Changes to a minibinder against an N-acetyltransferase

An arginine on a helix of the target, an N-acetyltransferase, is the most distinctive residue of this binding site, offering both a positive charge and a long side chain to lean against. The starting design is a 76-residue minibinder. All structures and binding effects described here are computed predictions, not experimental measurements.

Target sequence: MTPDRGPSPVIETERLILRRPEAGDLDGFMAFMTSDRSRFAGGVLDPHAAWRAFGVELGHWELRGFGMFAVTERAAPSTCLGMVGPWYPSGWPERELGWLIWPEAEGRGIAGEAAAAARDHAFGTLGWETAVSYIHPQNARSIALAERLGARRDDAAARPPGEDARETVVYRHRRAA

Starting binder sequence: GEIQEKLLELYELLDKFVESNDDRIYELVHEVKLKVEKGEVSLEDVKEIENFYSKLKEKDHPEILEVIKELKELVQ

In silico complex, binder last:
């Protein structure tokens, strides 16, 4: 079945616009992925790998019809502050709700606002019944966010290829009863 | 219970108001949460959060101070 290629969704919150990533978001994405701040998001990448990773972010939208959103403020919609949203590349056991928030956006409530909106989009618009977040066990910041969203640890869930419990704990989001 | 709810409130406040990119405060709160789940939490655990918070740039935020105070009362 060919993915739906209708207009790309835009999610609006009180302060944020979540939009499809664009070529102009590359520099911010590469700055994040080549820094120590990406150590729990697949490791600190060299620039070659970071460039390819951004290509996957864009290509995921083409291949699946959905993907992670560039997080922006309404006041500055051209400035990407992070990537948040649905993620389901080849080899993933389940649909993921993921988040990468640039350091400049921390301490401003952006992570919680963006992640909640993306979760609601996944459950409402995409019709998902459940989603998971694959989180490094030492990534206390991301664990805190998953728990605030109401996700619960699920040790029985499968992990992405090549990952074991030392590298990945699974947090399960469920549509509210 | 009540302690777990306060720890989630603390996470939210840290996300909203603490610009310091030091994950240690999140690690400390997570450690307390795990001890609560085991029934092993103590006042000293919450005081460690308080002490570390007192060293951050944002150390005087009233809502954060109130949640920490409530946590100390709840674990006594």
């Amino acid at each position: 079945m060919t993915p739906d290629r209708g207009p790309s969704p835009v999610i609006e919150t009180e302060r944020l616009i979540l939009r499809r990533p664009e070529a102009g978001d590359l520099d911010g994405f590469m700055a994040f992925m080549t820094s120590d701040r990406s150590r729990f998001a697949g490791g600190v990448l060299d620039p070659h790998a970071a460039w390819r990773a951004f290509g996957v972010e864009l290509g995921h939208w083409e291949l699946r019809g959905f993907g992670m959103f560039a997080v922006t403020e309404r006041a500055a919609p051209s400035t990407c502050l992070g990537m948040v949203g649905p993620w389901y590349p080849s080899g993933w056991p389940e649909r993921e709700l993921g988040w990468l928030i640039w350091p400049e956006a921390e301490g401003r409530g952006i992570a919680g606002e963006a992640a909640a909106a993306a979760r609601d989009h996944a459950f409402g618009t995409l019709g998902w019944e459940t989603a998971v977040s694959y989180i490094h066990p030492q990534n206390a910041r991301s664990i805190a966010l998953a728990e605030r969203l109401g996700a619960r640890r699920d040790d029985a869930a499968a992990r992405p290829p090549g990952e074991d419990a030392r590298e990945t704990v699974v947090y399960r989001h469920r549509r509210a009863a | 219970g009540e302690i777990q709810e306060k720890l989630l409130e603390l996470y939210e406040l840290l996300d909203k108001f603490v610009e310091s990119n030091d994950d240690r405060i999140y690690e400390l709160v997570h450690e307390v949460k795990l001890k609560v789940e085991k029934g092993e939490v103590s006042l000293e655990d919450v005081k460690e959060i308080e002490n570390f918070y007192s060293k951050l740039k944002e150390k005087d935020h009233p809502e954060i101070l109130e949640v920490i105070k409530e946590l100390k009362e709840l674990v006594q």

That arginine is R148, and it shares a helical surface of the target with A140, R141, A144 and E147, beside a loop that includes G107, R108 and G109. From the binder's first helix, Y11, E12 and D15 meet target R148, with D15 also hydrogen bonding to the loop's backbone. From its second helix, Y26 lies across target A140, R141 and A144, while D23 and K33 form salt bridges on either side.

Every change is made in the binder. Each variant is built on and compared with the reference, the best design up to that point.

1. V18K is predicted to weaken binding greatly. Binder V18, in the loop after the first helix, only grazes target E106 and G107, and the lysine variant cannot be placed reliably on the target. A new positive charge may be unwelcome near an arginine-rich surface, but the faint original contacts do not explain so large an effect.

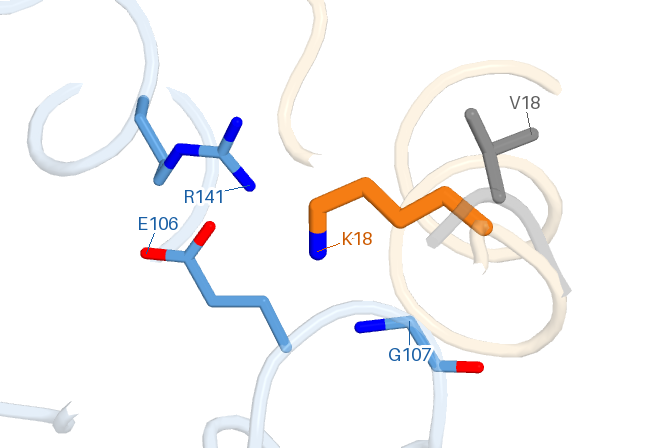
V18K laid onto the reference pose near target E106, G107 and R141, with the old side chain in gray, the new one in orange and target residues in blue. The close-ups each come from a single predicted structure, whose polar contacts are dashed; some don't hold up in repeat predictions, and the text doesn't count them.

2. K16P is computed to be roughly neutral, and is not kept. At the end of the first helix, proline brushes target G107, R108 and G109 as lysine does. Binder D15 loses its backbone hydrogen bonds to target R108 and G109, while the backbone of binder V18 gains bonds to target G107 and R141, and that of binder E19 to R141. These shifts may offset one another.

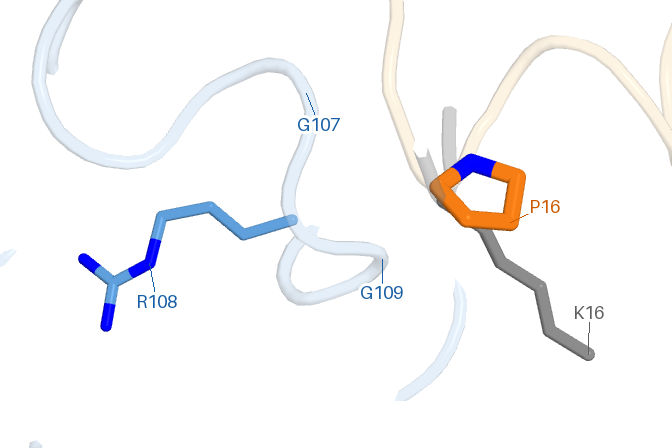
K16P beside target G107, R108 and G109.

3. A large loss of binding is predicted for Y26L. The tyrosine on the second helix covers target A140, R141 and A144, whereas the leucine variant has no dependable bound arrangement. Small alanines leave room for a broad ring, and a shorter, branched side chain probably cannot cover the same surface.

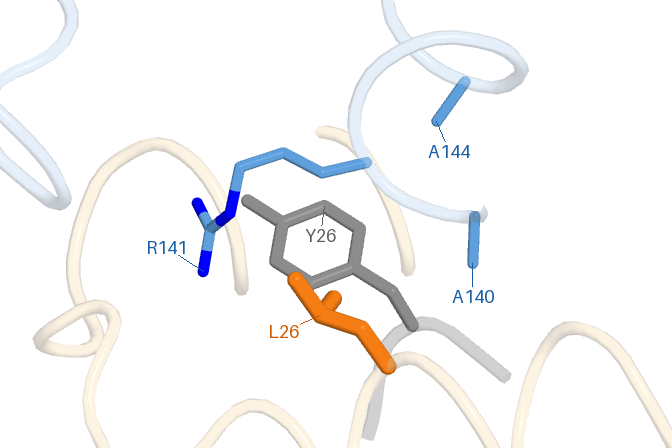
Y26L with target A140, R141 and A144.

4. Together, L8I, Y11S and E27Q are predicted to strengthen binding. On the first helix, position 8 shifts its contact from target E147 to R148. Position 11 gives up the tyrosine's packing against target A144 and R148, and its backbone now hydrogen bonds to R148. On the second helix, Q27 rests against target A140 as the glutamate did. Less bulk at position 11 may let the helix settle differently around the arginine, although no single change can be credited. All three are carried forward in the new reference.

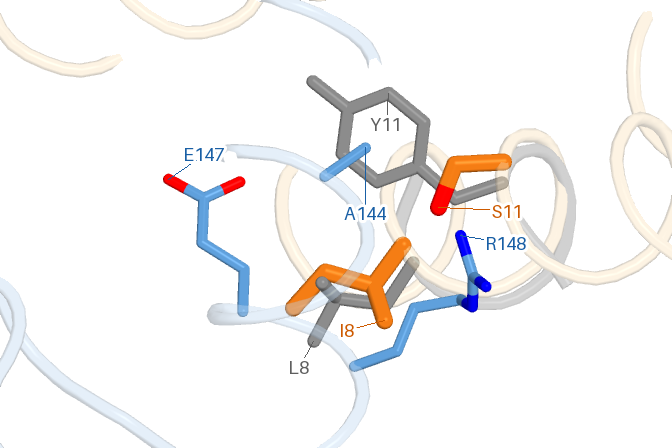
Y11S and L8I near target A144, E147 and R148.

5. The combination of S11G, S20A and D22S is computed to be strongly unfavorable. G11 keeps the backbone hydrogen bond to target R148. In the binder's loop, A20 and S22 go from marginal contacts to backbone hydrogen bonds with target R37 and R141, respectively, while binder N21 loses its hydrogen bond to target R37. These contacts do not account for the loss. Glycine may destabilize the first helix, but its effect is not isolated.

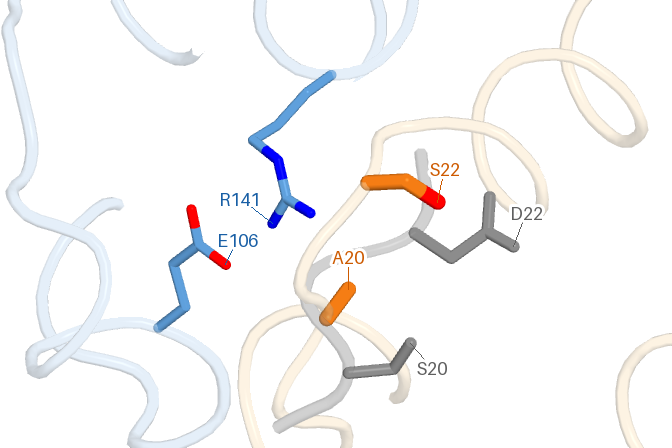
S20A and D22S near target E106 and R141.

6. F17P, S20G and Y26R in combination are predicted to weaken binding sharply. No reliable complex emerges. In the reference, binder F17 and S20 lie at the fringe of the interface, whereas Y26 sits firmly on the target helix. Arginine at position 26 would replace the ring with a positive charge beside target R141, and proline and glycine could disturb the end of the first helix and the loop. Any of these may contribute.

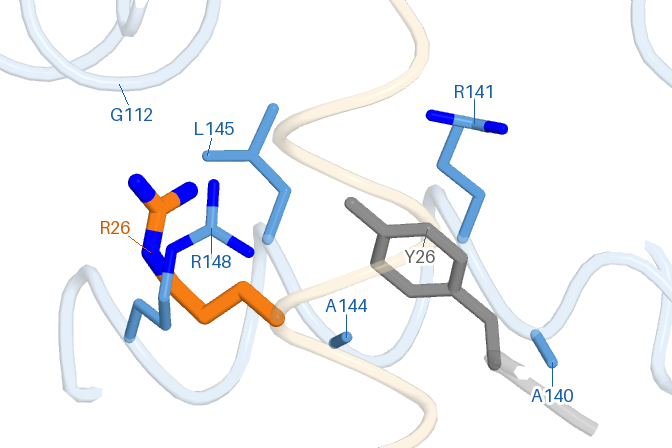
Y26R laid onto the reference pose, with target residues including A140, R141, A144 and R148.

7. D15N is computed to be highly unfavorable. In the reference, binder D15 rests against target R148 and forms a salt bridge with it, while its backbone hydrogen bonds to that of target G107, R108 and G109. With asparagine, the binder's placement becomes uncertain. Since asparagine is nearly the same size and could make the same backbone bonds, the missing negative charge is the likely cause.

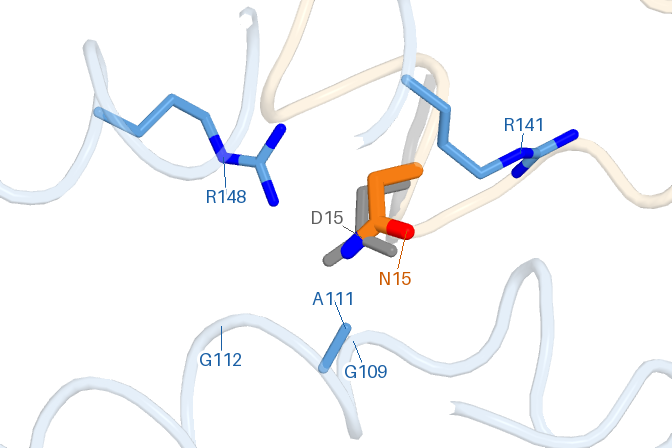
D15N laid onto the reference pose, with target residues including G109, G112, R141 and R148.

8. K16D is predicted to weaken binding substantially. Where lysine only skims the target loop, aspartate makes a backbone hydrogen bond with target R108 and a salt bridge with target R148. At the same time, R148 loses its packing with binder I8 and D15 and its hydrogen bond to the backbone of binder S11. The new acid appears to compete for the arginine, so an added salt bridge can cost more than it brings.

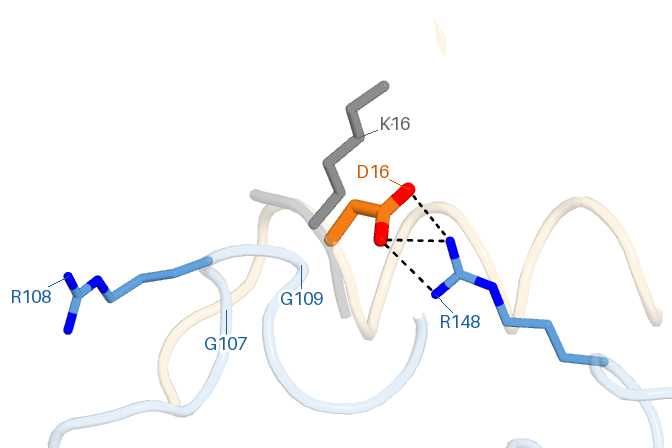
K16D with target G107, R108, G109 and R148.

9. Q4F is computed to be favorable. Near the start of the first helix, glutamine has no lasting contact with the target, and phenylalanine makes only light contact with target E147 and R152. The clearer gains are nearby, as binder E5 forms a salt bridge with target R152 and binder I8 adds contact with target E147. The ring may help seat this end of the helix. The variant becomes the reference.

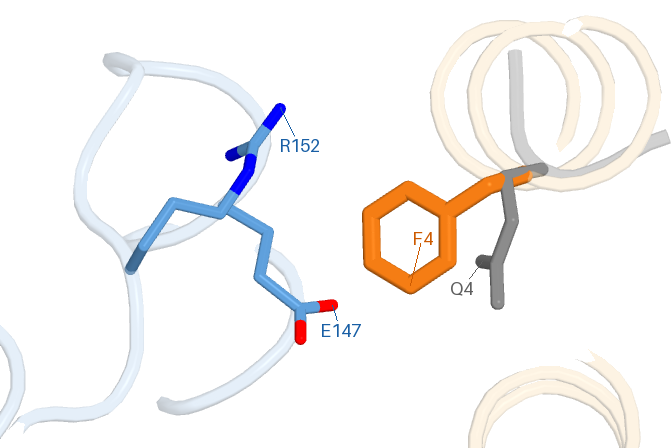
Q4F near target E147 and R152.

10. Combining L14I, K16N and K38E is predicted to weaken binding severely. The variant has no well-defined position on the target. In the reference, binder L14 and K16 merely brush the target loop, and K38 on the second helix makes no persistent contact. These contacts offer little explanation, and the loss cannot be assigned to one change.

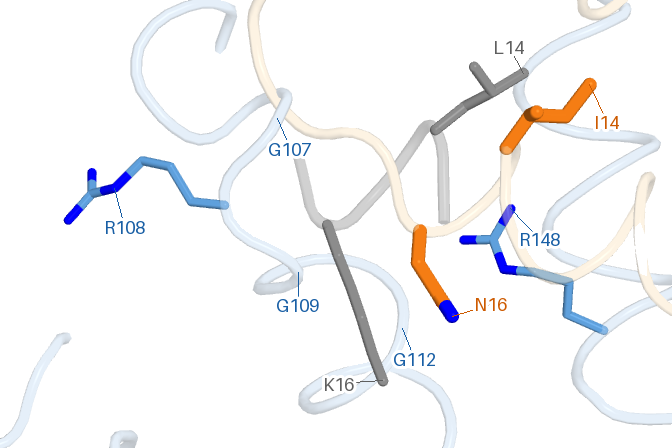
K16N and L14I laid onto the reference pose, with target residues including G107, R108, G109 and R148.

11. D22S alone leaves predicted binding essentially unchanged, and the reference stands. Both aspartate and serine at this loop position make only glancing contact with target R141, so the charge seems dispensable. This points toward S11G, S20A or the combination as the problem in variant 5, although that variant was built on an earlier reference.

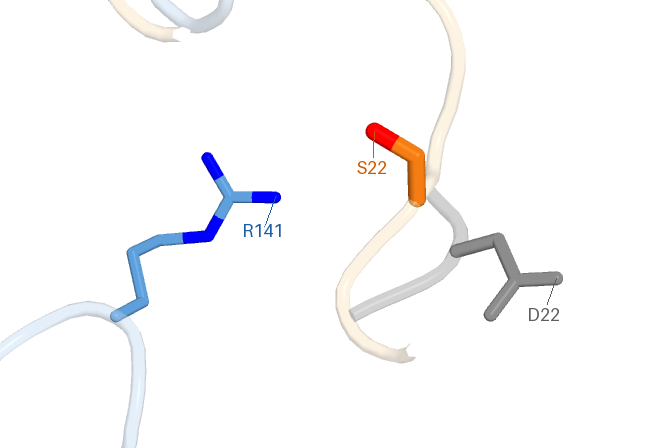
D22S beside target R141.

12. L14I is computed to be about neutral, and is not adopted. Isoleucine keeps the hydrophobic character of this first-helix position and the same faint contact with target G107. The loss in variant 10 therefore probably involves K16N, K38E or an interplay among its changes.

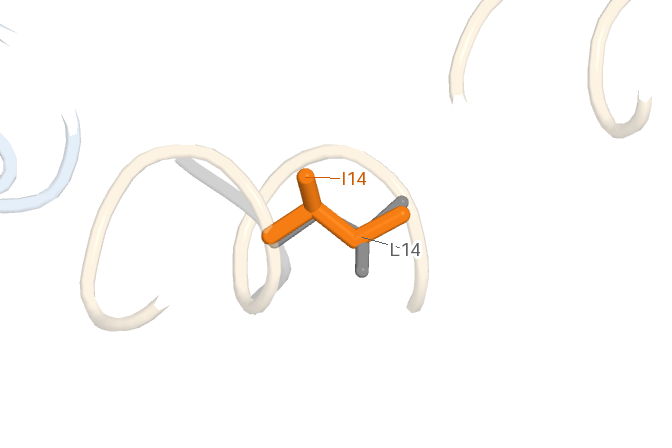
L14I, with no target residue close enough to be drawn.

13. Y26F is predicted to weaken binding. Phenylalanine still lies against target A140 and R141 but loses the contact with A144, and a new salt bridge between binder D15 and target R141 does not make up the difference. The loss is milder than with leucine on the starting design. This suggests that the ring does much of the work, while the hydroxyl helps extend or position it across the patch.

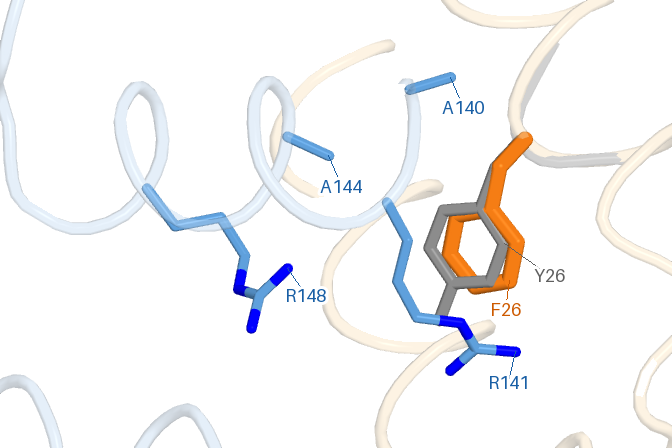
Y26F with target A140, R141, A144 and R148.

14. As a set, F4Y, D22N and E37A are computed to be unfavorable. Y4 gains packing and a hydrogen bond with target E147, and N22 stays at the margin of target R141. However, alanine removes the salt bridge from binder E37, on the second helix, to target R153, and binder E5 loses its bridge to target R152. The lost charge pairs plausibly outweigh the new hydrogen bond, though the individual effects are unresolved.

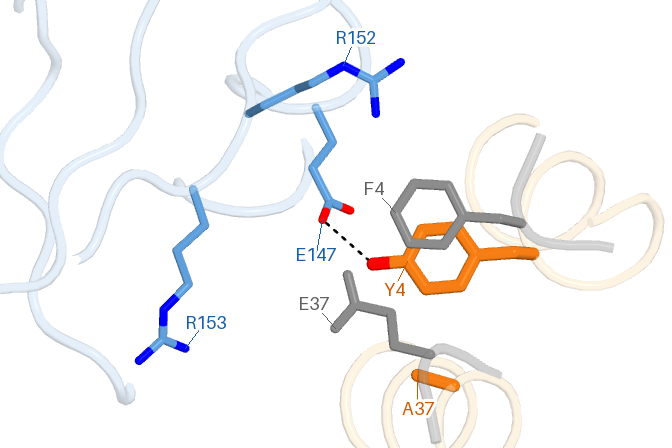
F4Y and E37A near target E147, R152 and R153.

15. K16T, Y26N and E37M together are predicted to weaken binding greatly. No trustworthy bound structure results. Binder K16 has little contact to lose, but asparagine removes the ring that covers target A140, R141 and A144, and methionine cannot form a salt bridge with target R153. Y26N is a likely contributor given the single changes at that position, but it is not tested alone.

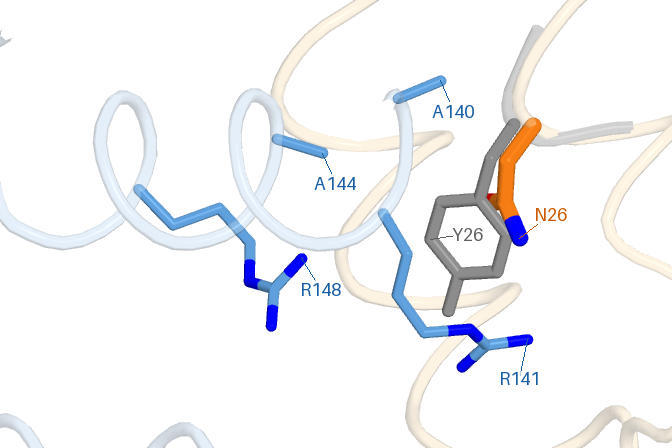
Y26N with target A140, R141, A144 and R148.

16. K16R has no appreciable effect on predicted binding, so lysine stays. Arginine keeps the positive charge and the same light contact with target G107, R108 and G109. Together with the neutral proline variant, this suggests that position 16 needs no particular side-chain contact, even though aspartate there is disruptive.

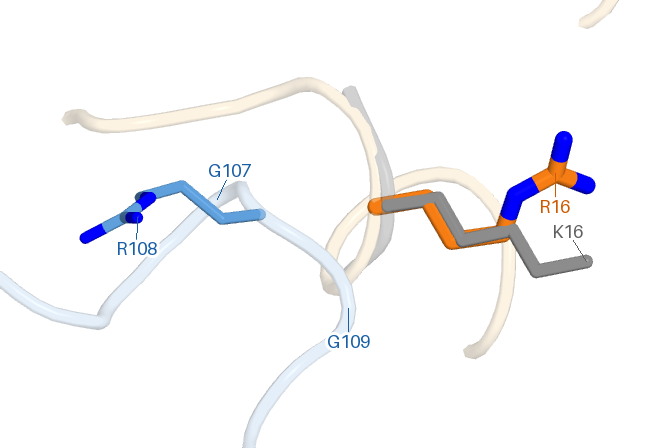
K16R beside target G107, R108 and G109.

17. The variant carrying I8H, D15S and N21H is computed to be strongly unfavorable. Its placement on the target is unresolved. Histidine replaces the hydrophobic I8 that leans on target E147 and R148, and serine removes the charge that pairs with R148, while binder N21 has only slight contact with target P103 and E106 to lose. The result agrees with D15N, although the histidines may also contribute.

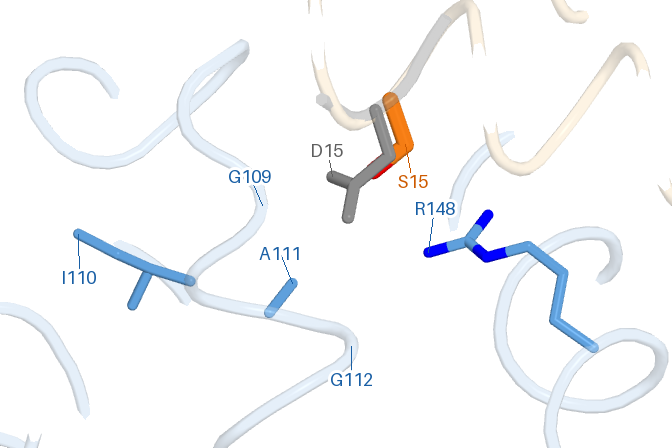
D15S laid onto the reference pose, with target residues including G109, G112 and R148.

18. S11E, V18E and S20E are jointly predicted to weaken binding by a wide margin. Serine at position 11 only grazes target A144 and R148 in the reference, whereas glutamate presses against A144 and brings its charge close to that of target E147. In the binder's loop, E18 remains peripheral to target E106 and G107, and E20 makes no consistent contact. Repulsion from E147 is a plausible cause, though not an isolated one, and none of the new acids gains a salt bridge.

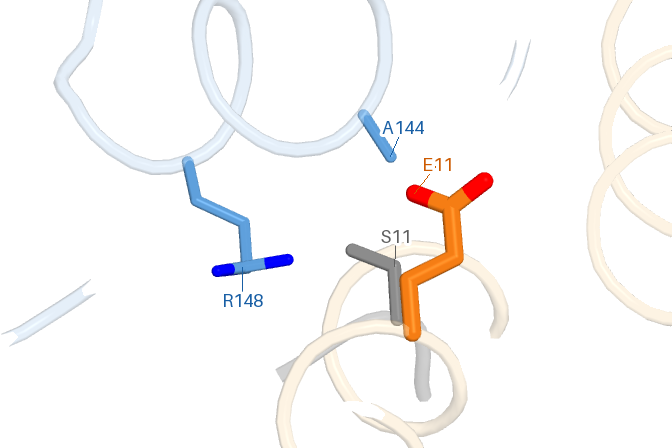
S11E near target A144 and R148.

The best design overall is variant 9, which carries Q4F, L8I, Y11S and E27Q. It is predicted to bind far more strongly than the starting design, and its interface is modelled with confidence.

Final binder sequence: GEIFEKLIELSELLDKFVESNDDRIYQLVHEVKLKVEKGEVSLEDVKEIENFYSKLKEKDHPEILEVIKELKELVQ

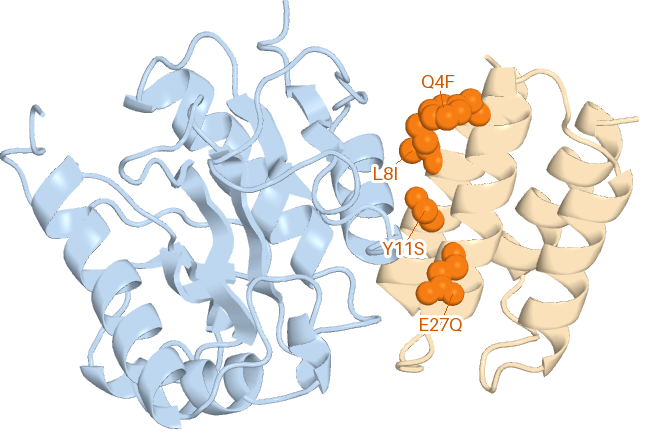
The final complex, with the target in pale blue, the binder in pale orange and the side chains that differ from the start as orange spheres.

For this target, the predictions favor a binder anchored at positions 15 and 26. Position 15 calls for an aspartate that pairs with target R148 while its backbone bonds to the target's G107–G109 loop. Position 26 calls for a broad aromatic ring over target A140, R141 and A144, with tyrosine preferred to phenylalanine. Binder I8 and E12 add packing around R148, and the favored design has a small serine at position 11 and a phenylalanine at position 4. Around this core, binder E5, D23 and E37 pair with target R152, R141 and R153, respectively, and binder K33 pairs with target E147. Binder Q27 and H30 rest on target A140 and I143.

The predictions tolerate isoleucine at binder position 14, proline or arginine at 16 and serine at 22. They disfavor neutralizing D15, removing the ring at 26, placing lysine at 18 or adding an aspartate at 16, where it appears to compete for target R148. Less certainly, since the evidence comes from combined changes, they also disfavor an acid at position 11 near target E147 and the loss of the salt bridges to target R152 and R153.